The target was a DUF4143 domain-containing protein from Eubacteriales, possibly a single domain of it: MENIIFNELIIRECSVDIGIVYGNEKNANGKVTPVAREIDFIATSGGKKTYIQSAYALETEEKAVIENKPFSLTGDSFPKIIVRHDIRKRWYDDKGILNISVIDFLLDDSLV

The starting design was a 73-residue minibinder: SNAAVVAAIEASLRQNLRETQEEIKELFKEILEENPELTEEEKAEYKAKLDMIMAKPRAGSKKMIRKLRAAAQ

Predicted complex (target, then binder):
Amino acid sequence: MENIIFNELIIRECSVDIGIVYGNEKNANGKVTPVAREIDFIATSGGKKTYIQSAYALETEEKAVIENKPFSLTGDSFPKIIVRHDIRKRWYDDKGILNISVIDFLLDDSLV
Amino acid sequence: SNAAVVAAIEASLRQNLRETQEEIKELFKEILEENPELTEEEKAEYKAKLDMIMAKPRAGSKKMIRKLRAAAQ
Repeated sequence: MENIIFNELIIRECSVDIGIVYGNEKNANGKVTPVAREIDFIATSGGKKTYIQSAYALETEEKAVIENKPFSLTGDSFPKIIVRHDIRKRWYDDKGILNISVIDFLLDDSLV
Repeated sequence: SNAAVVAAIEASLRQNLRETQEEIKELFKEILEENPELTEEEKAEYKAKLDMIMAKPRAGSKKMIRKLRAAAQ
């Protein structure tokens, strides 16, 4: 599924990077520690940036938390998208993160 | 040579696009197999979506290849 997303971003003429985002998170002891997390794709086009995570399915809340975690570290308001295969209809969560099927992502050229 | 490098990149891109198209078809097949309750109308909607995706531009890929060739000059 990651290859599908990568090739689509290339077709849309985006610059594409595998991203590392840096931030600070509280550990189990309450200490704030530095962390680095990966984002599957950072797509850049015309000064616009879009953060994209790829997940075949997020069957549990725990998996959803893990997949969303890097988005909390970007420090910006650029669009954030989780492309999935386990949903039919798109939605935005309470943090403005778009959850969309891979099929609808391929059909909607406005999301780059 | 720059021409040989561009040709190799073009061949790799075309192969990746073919493999990606096959992966997309497999995803649609999985939807139909895993959701037997879909109506015939819903199945037709997925078929139309697949057709639209498969018809999406090789023109974008051709433009990418033209840019690579121009950069090699």

The site combined an early helical stretch of the target, including I4, N7, E8, I10 and I11, with a later one carrying I103, L106 and L107. Target loops added E13, Y56, H85 and R88. The binder met this surface with two helices and their connecting loop. All structures and outcomes here are a structural model's predictions, plausible but unverified by experiment. Each trial edited the best design so far, the incumbent, and was compared with it.

Trial 1 made N16D and E23I in the first helix and K56H in the second, and predicted affinity decreased sharply. No reliable pose emerged, so only the old contacts offered clues. Binder E23 had hydrogen-bonded to the backbone of target M1, while K56 had paired with target E8 and hydrogen-bonded to the backbone of target L106. Isoleucine cannot make the former bond, and the shorter, mostly neutral histidine may have missed the latter partners.

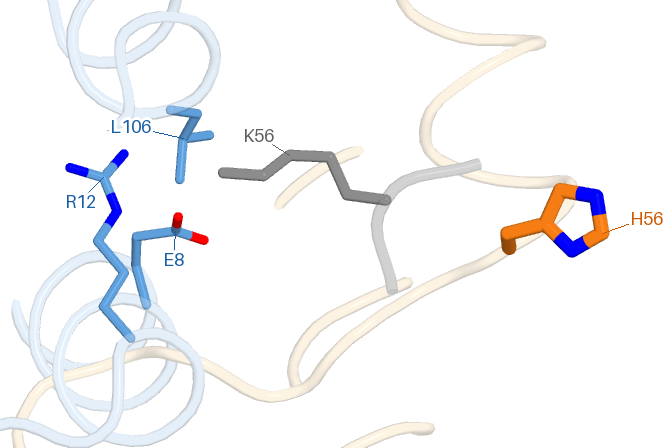
K56H laid onto the earlier pose near target E8, R12 and L106, with the old side chain gray, the new one orange and target residues blue. The close-ups each come from a single predicted structure, whose polar contacts are dashed; the description keeps to bonds found in a majority of the models.

Trial 2 combined Y46K and K67N in the second helix and was predicted to impair binding severely. The variant could not be placed with confidence. Binder Y46 had rested against target I103, whereas K67 had only grazed target E13, so trading an aromatic ring for a charge beside a hydrophobic residue seemed the likelier cause.

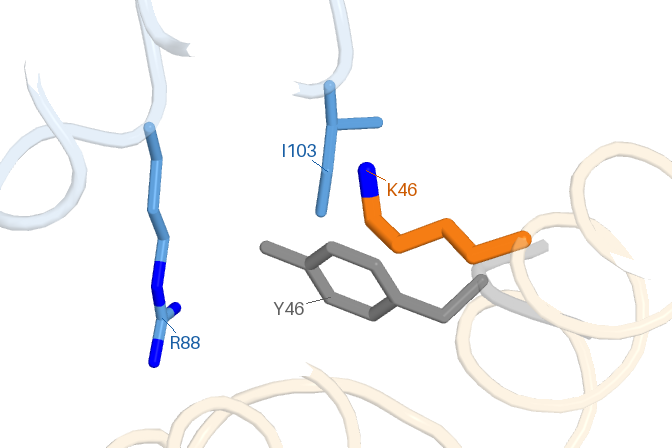
Y46K laid onto the earlier pose, with target R88 and I103.

With T20Y, E23Y and I31M, all in the first helix, predicted affinity decreased in trial 3. The pose was again uncertain. Binder T20 had fitted against target I4 and hydrogen-bonded to target N7, with E23 a turn away. Tyrosines at both positions may have been too bulky for that space.

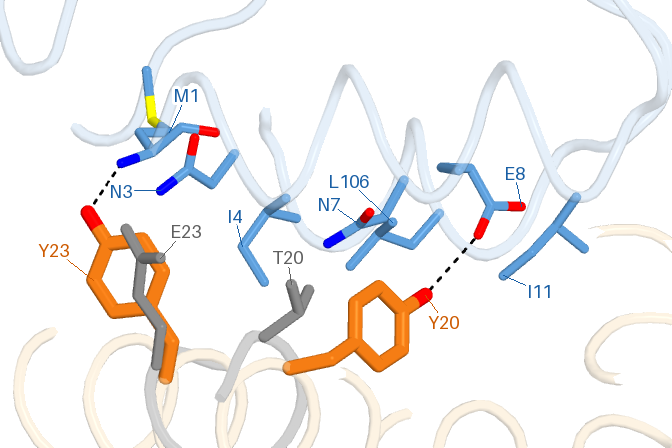
T20Y and E23Y near target M1, N3, I4 and N7.

Trial 4 introduced I31F in the first helix and P57F in the second, and predicted affinity increased greatly. Binder I31 had lain against target H85 and I103; phenylalanine kept I103 and reached target R88, whose flat charged group suits an aromatic neighbor. Binder P57 had scarcely reached target I11, but F57 packed against both I11 and N7. Removing proline may also have steadied the helix. Elsewhere, binder M64 gained target I11 and binder E30 lost its hydrogen bond to target H85. Both edits were carried forward, their separate contributions unknown.

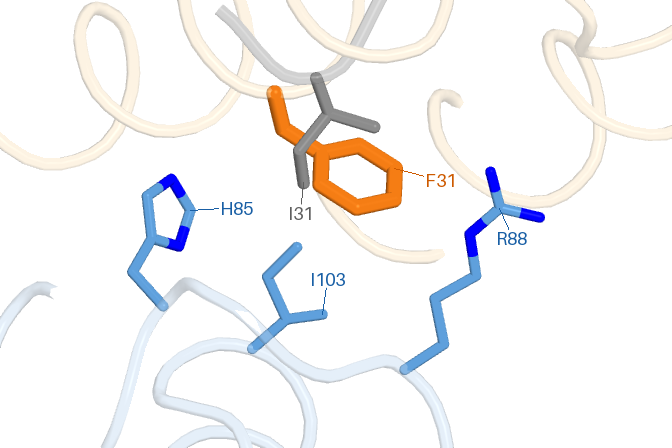
I31F with target H85, R88 and I103.

In trial 5, F28Y and E34V in the first helix and L38F in the loop were predicted to impair binding severely. No dependable pose was found. Binder E34 and L38 had been marginal to the interface, but F28 had packed on target I103. A hydroxyl added in that nonpolar setting might have lacked room or a partner.

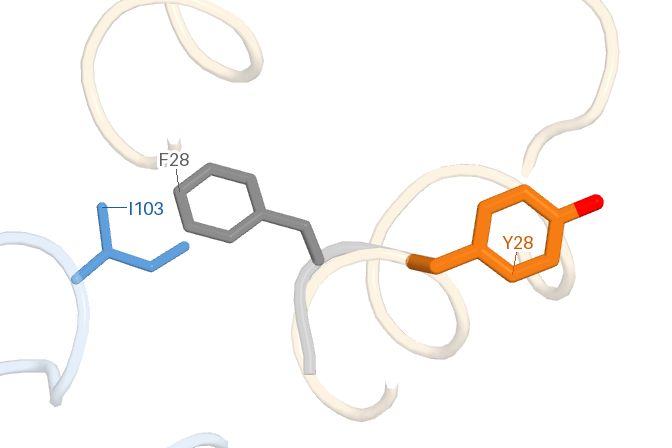
F28Y laid onto the earlier pose beside target I103.

Trial 6 made T20V, F31T and K56F, and predicted affinity was essentially unchanged. Valine, shaped like threonine, packed on target N3, I4 and N7 without the old hydrogen bonds. Binder T31 and F56 made only glancing contacts, and F57 lost its packing on target N7 and I11. The contacts did not explain why these losses cost so little. The incumbent stayed.

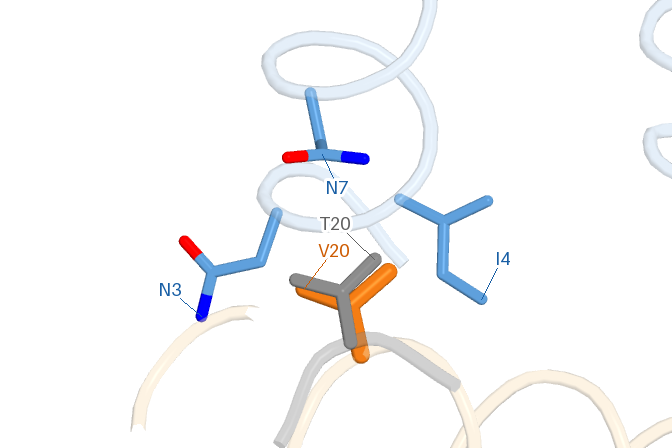
T20V with target N3, I4 and N7.

Trial 7 brought together L27K, L38F and F57L, which were predicted to impair binding. In the first helix, binder L27 had packed among target I4, H85 and V102; lysine kept only H85. The smaller L57 just brushed target E8 and I11. Binder F38 gained packing on target R88, apparently too little to offset the losses on both helices.

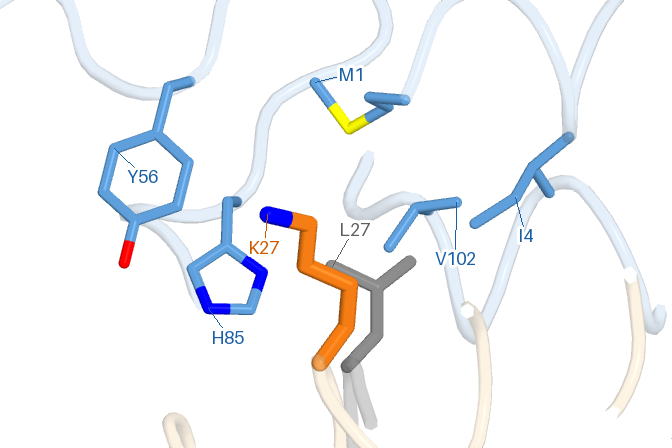
L27K with target I4, H85 and V102.

After L50E, K63R and M64L in the second helix, predicted affinity decreased steeply in trial 8. The model settled on no clear pose. Binder K63 had paired with target E13, and M64 had covered target I10 and I11, but their replacements were conservative. L50 had no steady target contact, so a charge there may instead have disturbed the binder's own fold.

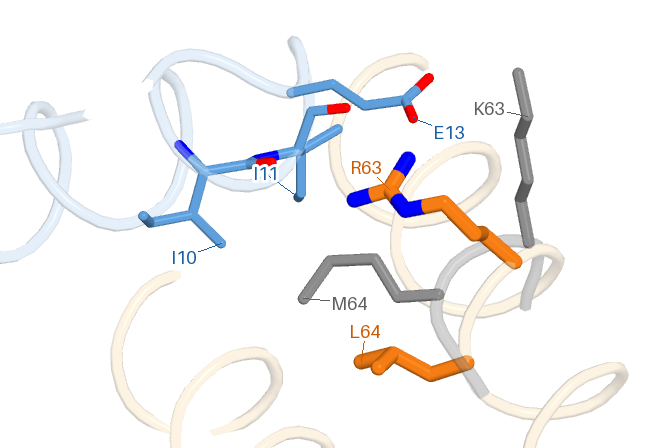
M64L and K63R laid onto the earlier pose near target I10, I11 and E13.

Trial 9 paired E23P with I53E and was predicted to impair binding. In the second helix, binder I53 had covered target I103, L106 and L107. Glutamate gave up that packing and sat near the like charge of target E8. Binder P23 still touched target I4, but T20 and L27 no longer did, perhaps because proline distorted the first helix.

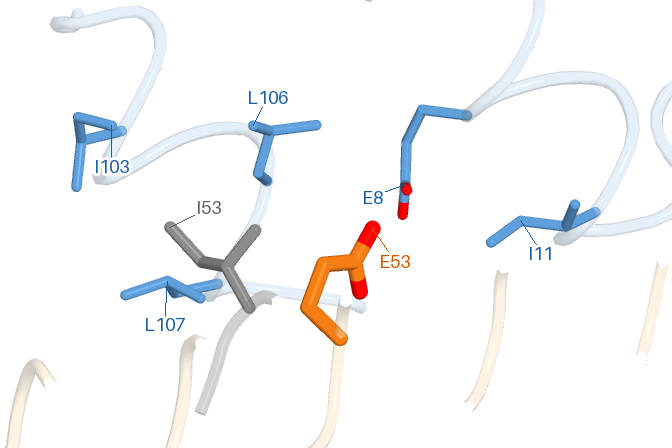
I53E with target E8, I103, L106 and L107.

For I24V, F57Y and K67M in trial 10, predicted affinity decreased. Binder V24 preserved the first helix's contacts with target I4 and L106. However, Y57 held target I11 without N7, and uncharged M67 lost the salt bridge to target E13. Either loss could have contributed.

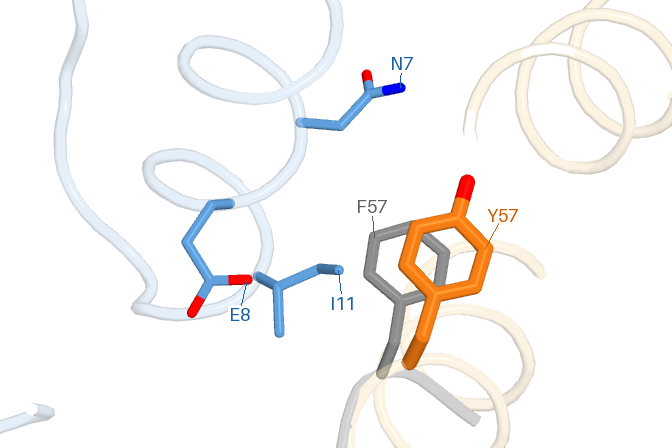
F57Y with target N7, E8 and I11.

Trial 11 tested T20V and E23D, with no appreciable change in predicted affinity, and neither was kept. Binder V20 packed on target I4 and N7, and D23 still met I4. As in trial 6, the hydrogen bonds of T20 appeared dispensable when a side chain of similar shape took its place.

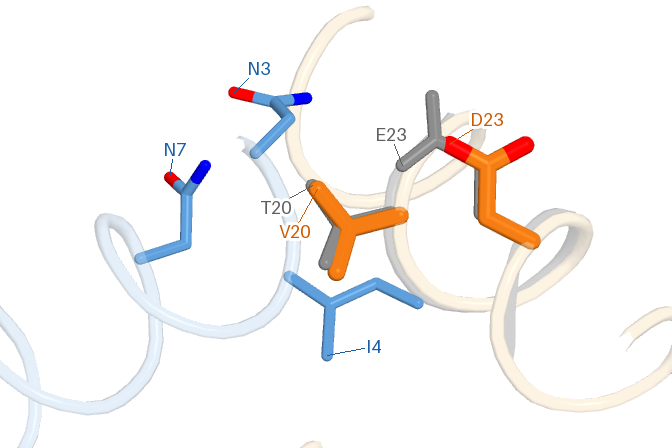
T20V and E23D with target N3, I4 and N7.

The edits of trial 12, T20M and F28M, were predicted to impair binding greatly. No trustworthy pose resulted. Methionine is longer than the threonine or valine that had fitted beside target I4 and N7, and lacks the rigid ring that binder F28 had set against target I103. Being hydrophobic was apparently not enough at one or both positions.

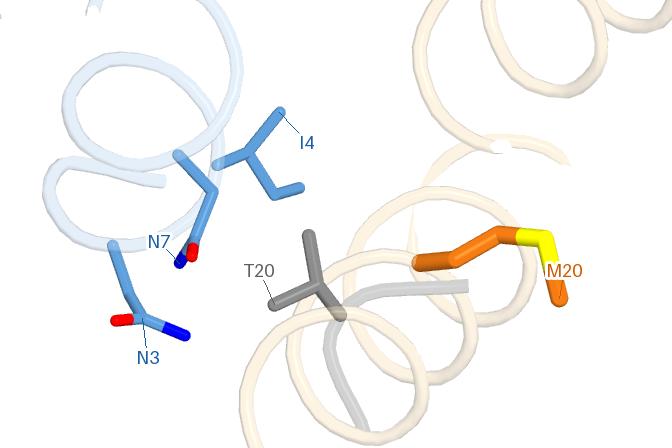
T20M laid onto the earlier pose near target N3, I4 and N7.

Trial 13 made L27A and F31Y, and predicted affinity decreased. Binder A27 was too short to reach target I4 or V102 and only skimmed H85. Binder Y31 kept target R88 but lost I103. Because trial 6 had tolerated weaker contact at position 31, the space vacated by L27 was the stronger suspect.

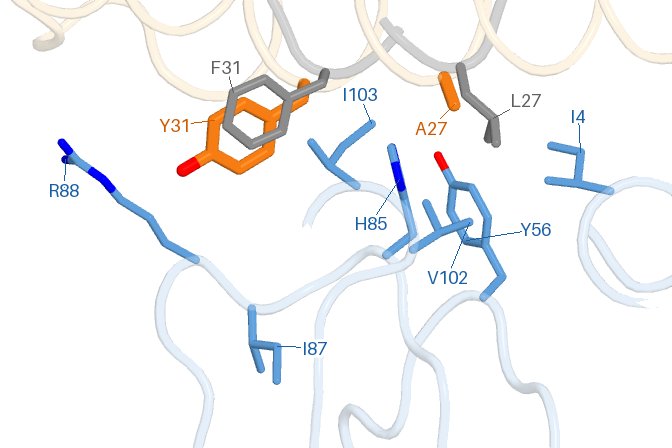
L27A and F31Y with target I4, H85, R88, V102 and I103.

L27Q and L38W, in trial 14, were predicted to impair binding. Binder Q27 hydrogen-bonded to target H85 but abandoned the leucine's packing, while W38 lay against target R88. With charged, small and polar replacements all appearing in poorer variants, position 27 seemed to need hydrophobic bulk.

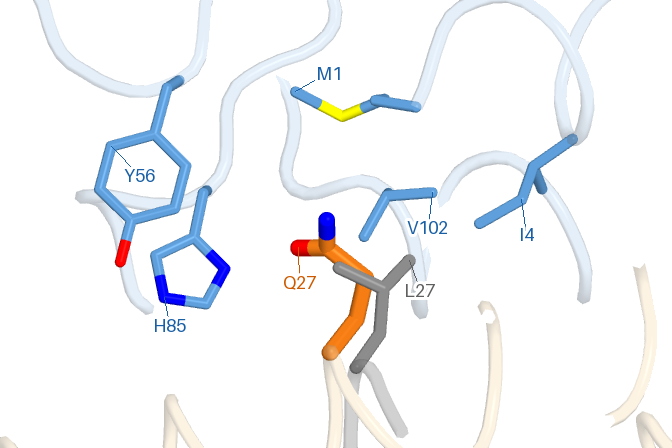
L27Q with target I4, H85 and V102.

Trial 15 changed the loop with E37K and L38F, leaving predicted affinity about level. Reversing the charge at binder position 37 removed its salt bridge to target R88, while F38 packed against that arginine. The effects may have cancelled, or both may have been small. The incumbent remained.

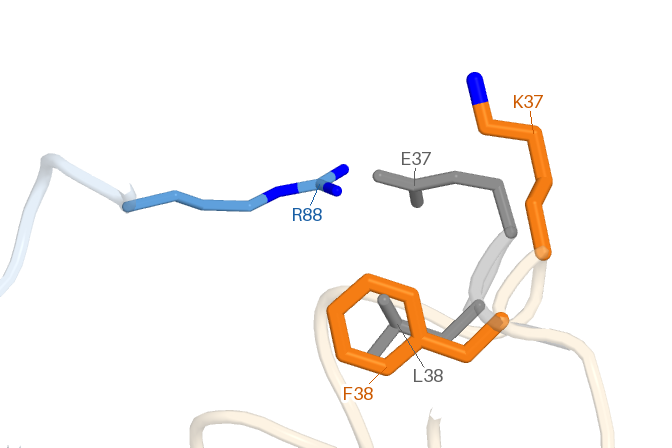
L38F and E37K beside target R88.

Trial 16 combined T39S in the loop with M52I and S61T in the second helix, and predicted affinity increased. Binder I52 packed on target L107 as methionine had, possibly more snugly, while S39 and T61 had no steady target contact. Binder F57 extended to target E8 and L106, and M64 drew back from target I10 and I11. This suggested a resettling of the second helix, though no single edit could be credited. All three entered the incumbent.

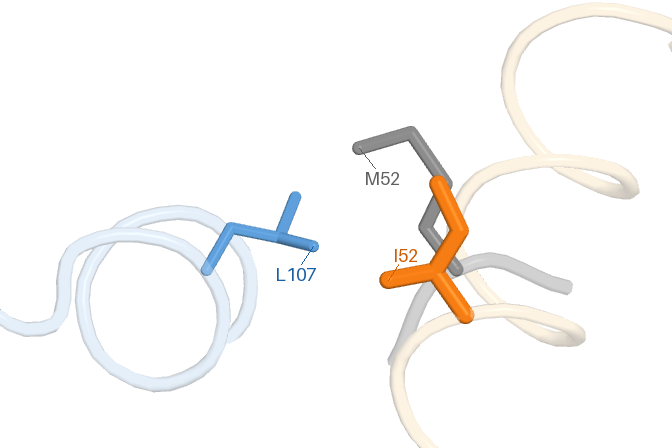
M52I beside target L107.

When trial 17 introduced F31N, N35D and K56V, predicted affinity decreased. Binder N31 replaced aromatic packing with a backbone hydrogen bond to target R88, and D35 in the loop formed a salt bridge to the same arginine. Binder V56 lost the lysine's bonds to target E8 and the L106 backbone. Trial 6 had absorbed losses at both 31 and 56, so the cause may have lain in these particular replacements or in the accompanying loss of first-helix contacts with target N3, N7 and H85.

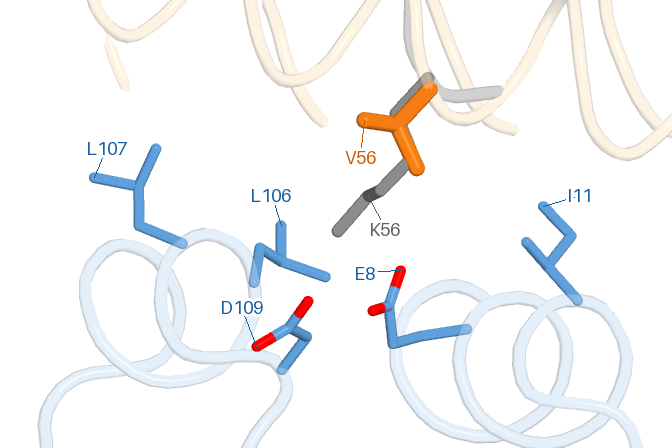
K56V with target E8, I11 and L106.

Trial 18 made K62E and K63R in the second helix, and predicted affinity held steady. Binder position 62 stayed clear of the target. R63 kept the salt bridge to target E13 and added a hydrogen bond to the backbone of target I11, without evident benefit. Neither edit was retained.

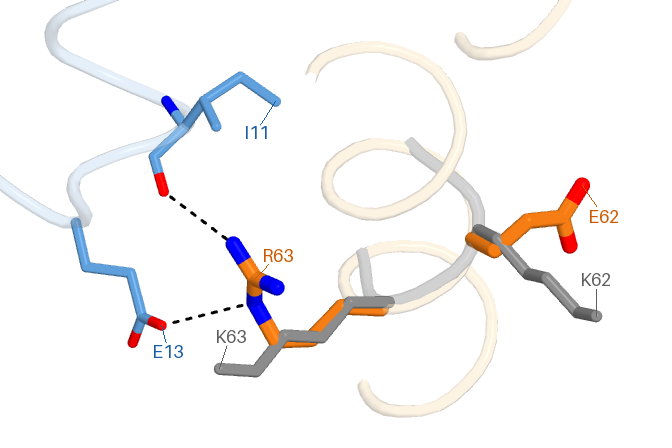
K63R and K62E with target I11 and E13.

In trial 19, E22A, K63R and M64L were predicted neither to improve nor to impair binding, and the incumbent stood. Binder A22 made no steady contact, R63 behaved as before, and L64 packed on target I10, I11 and E13. Tolerance of the last two edits pointed to L50E as the trouble in trial 8, although the incumbent had since changed.

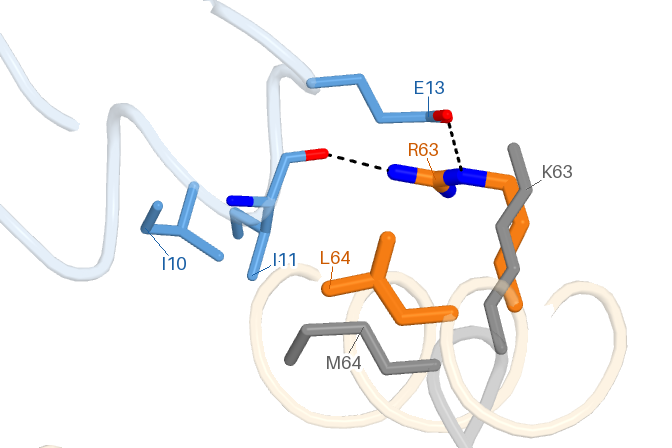
M64L and K63R with target I10, I11 and E13.

The best design overall came from trial 16 and carried I31F, T39S, M52I, P57F and S61T. Its modelled interface was confident, and its predicted affinity was far above that of the start.

Its sequence was: SNAAVVAAIEASLRQNLRETQEEIKELFKEFLEENPELSEEEKAEYKAKLDIIMAKFRAGTKKMIRKLRAAAQ

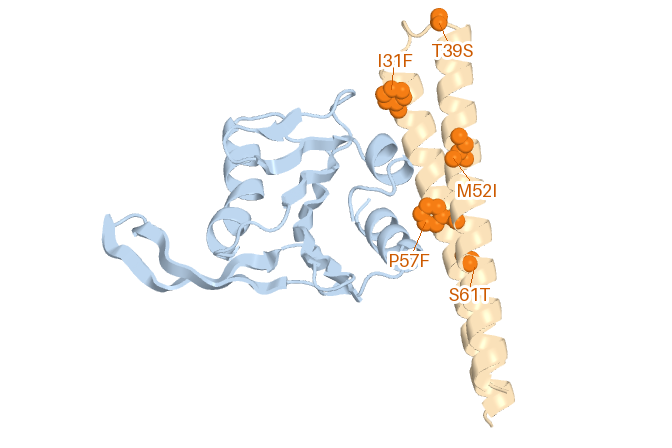
The final complex, with the target pale blue, the binder pale orange and side chains that differ from the start as orange spheres.

For this target, the predictions favored well-fitted hydrophobic side chains on both binder helices. These were leucine at 27 against target I4, H85 and V102; phenylalanine at 28 and tyrosine at 46 against target I103; isoleucines at 52 and 53 against target L107, with 53 also reaching L106; and phenylalanine at 57 across target N7, E8, I11 and L106. Phenylalanine at 31 spanned target R88 and I103, though threonine was tolerated in one combination. Binder position 20 suited a compact threonine or valine.

Polar contacts bordered this core, with binder K56 pairing with target E8, E37 with target R88, and K63 and K67 with target E13. Several proved replaceable, and extra contacts near target R88 or E13 did not by themselves signal higher predicted affinity. Since edits came in groups, the cautions remained inferences. The predictions argued against charge at binder positions 46, 50 and 53, small or polar residues at 27, bulk at 20, proline at 23, and even close substitutes for the phenylalanines at 28 and 57.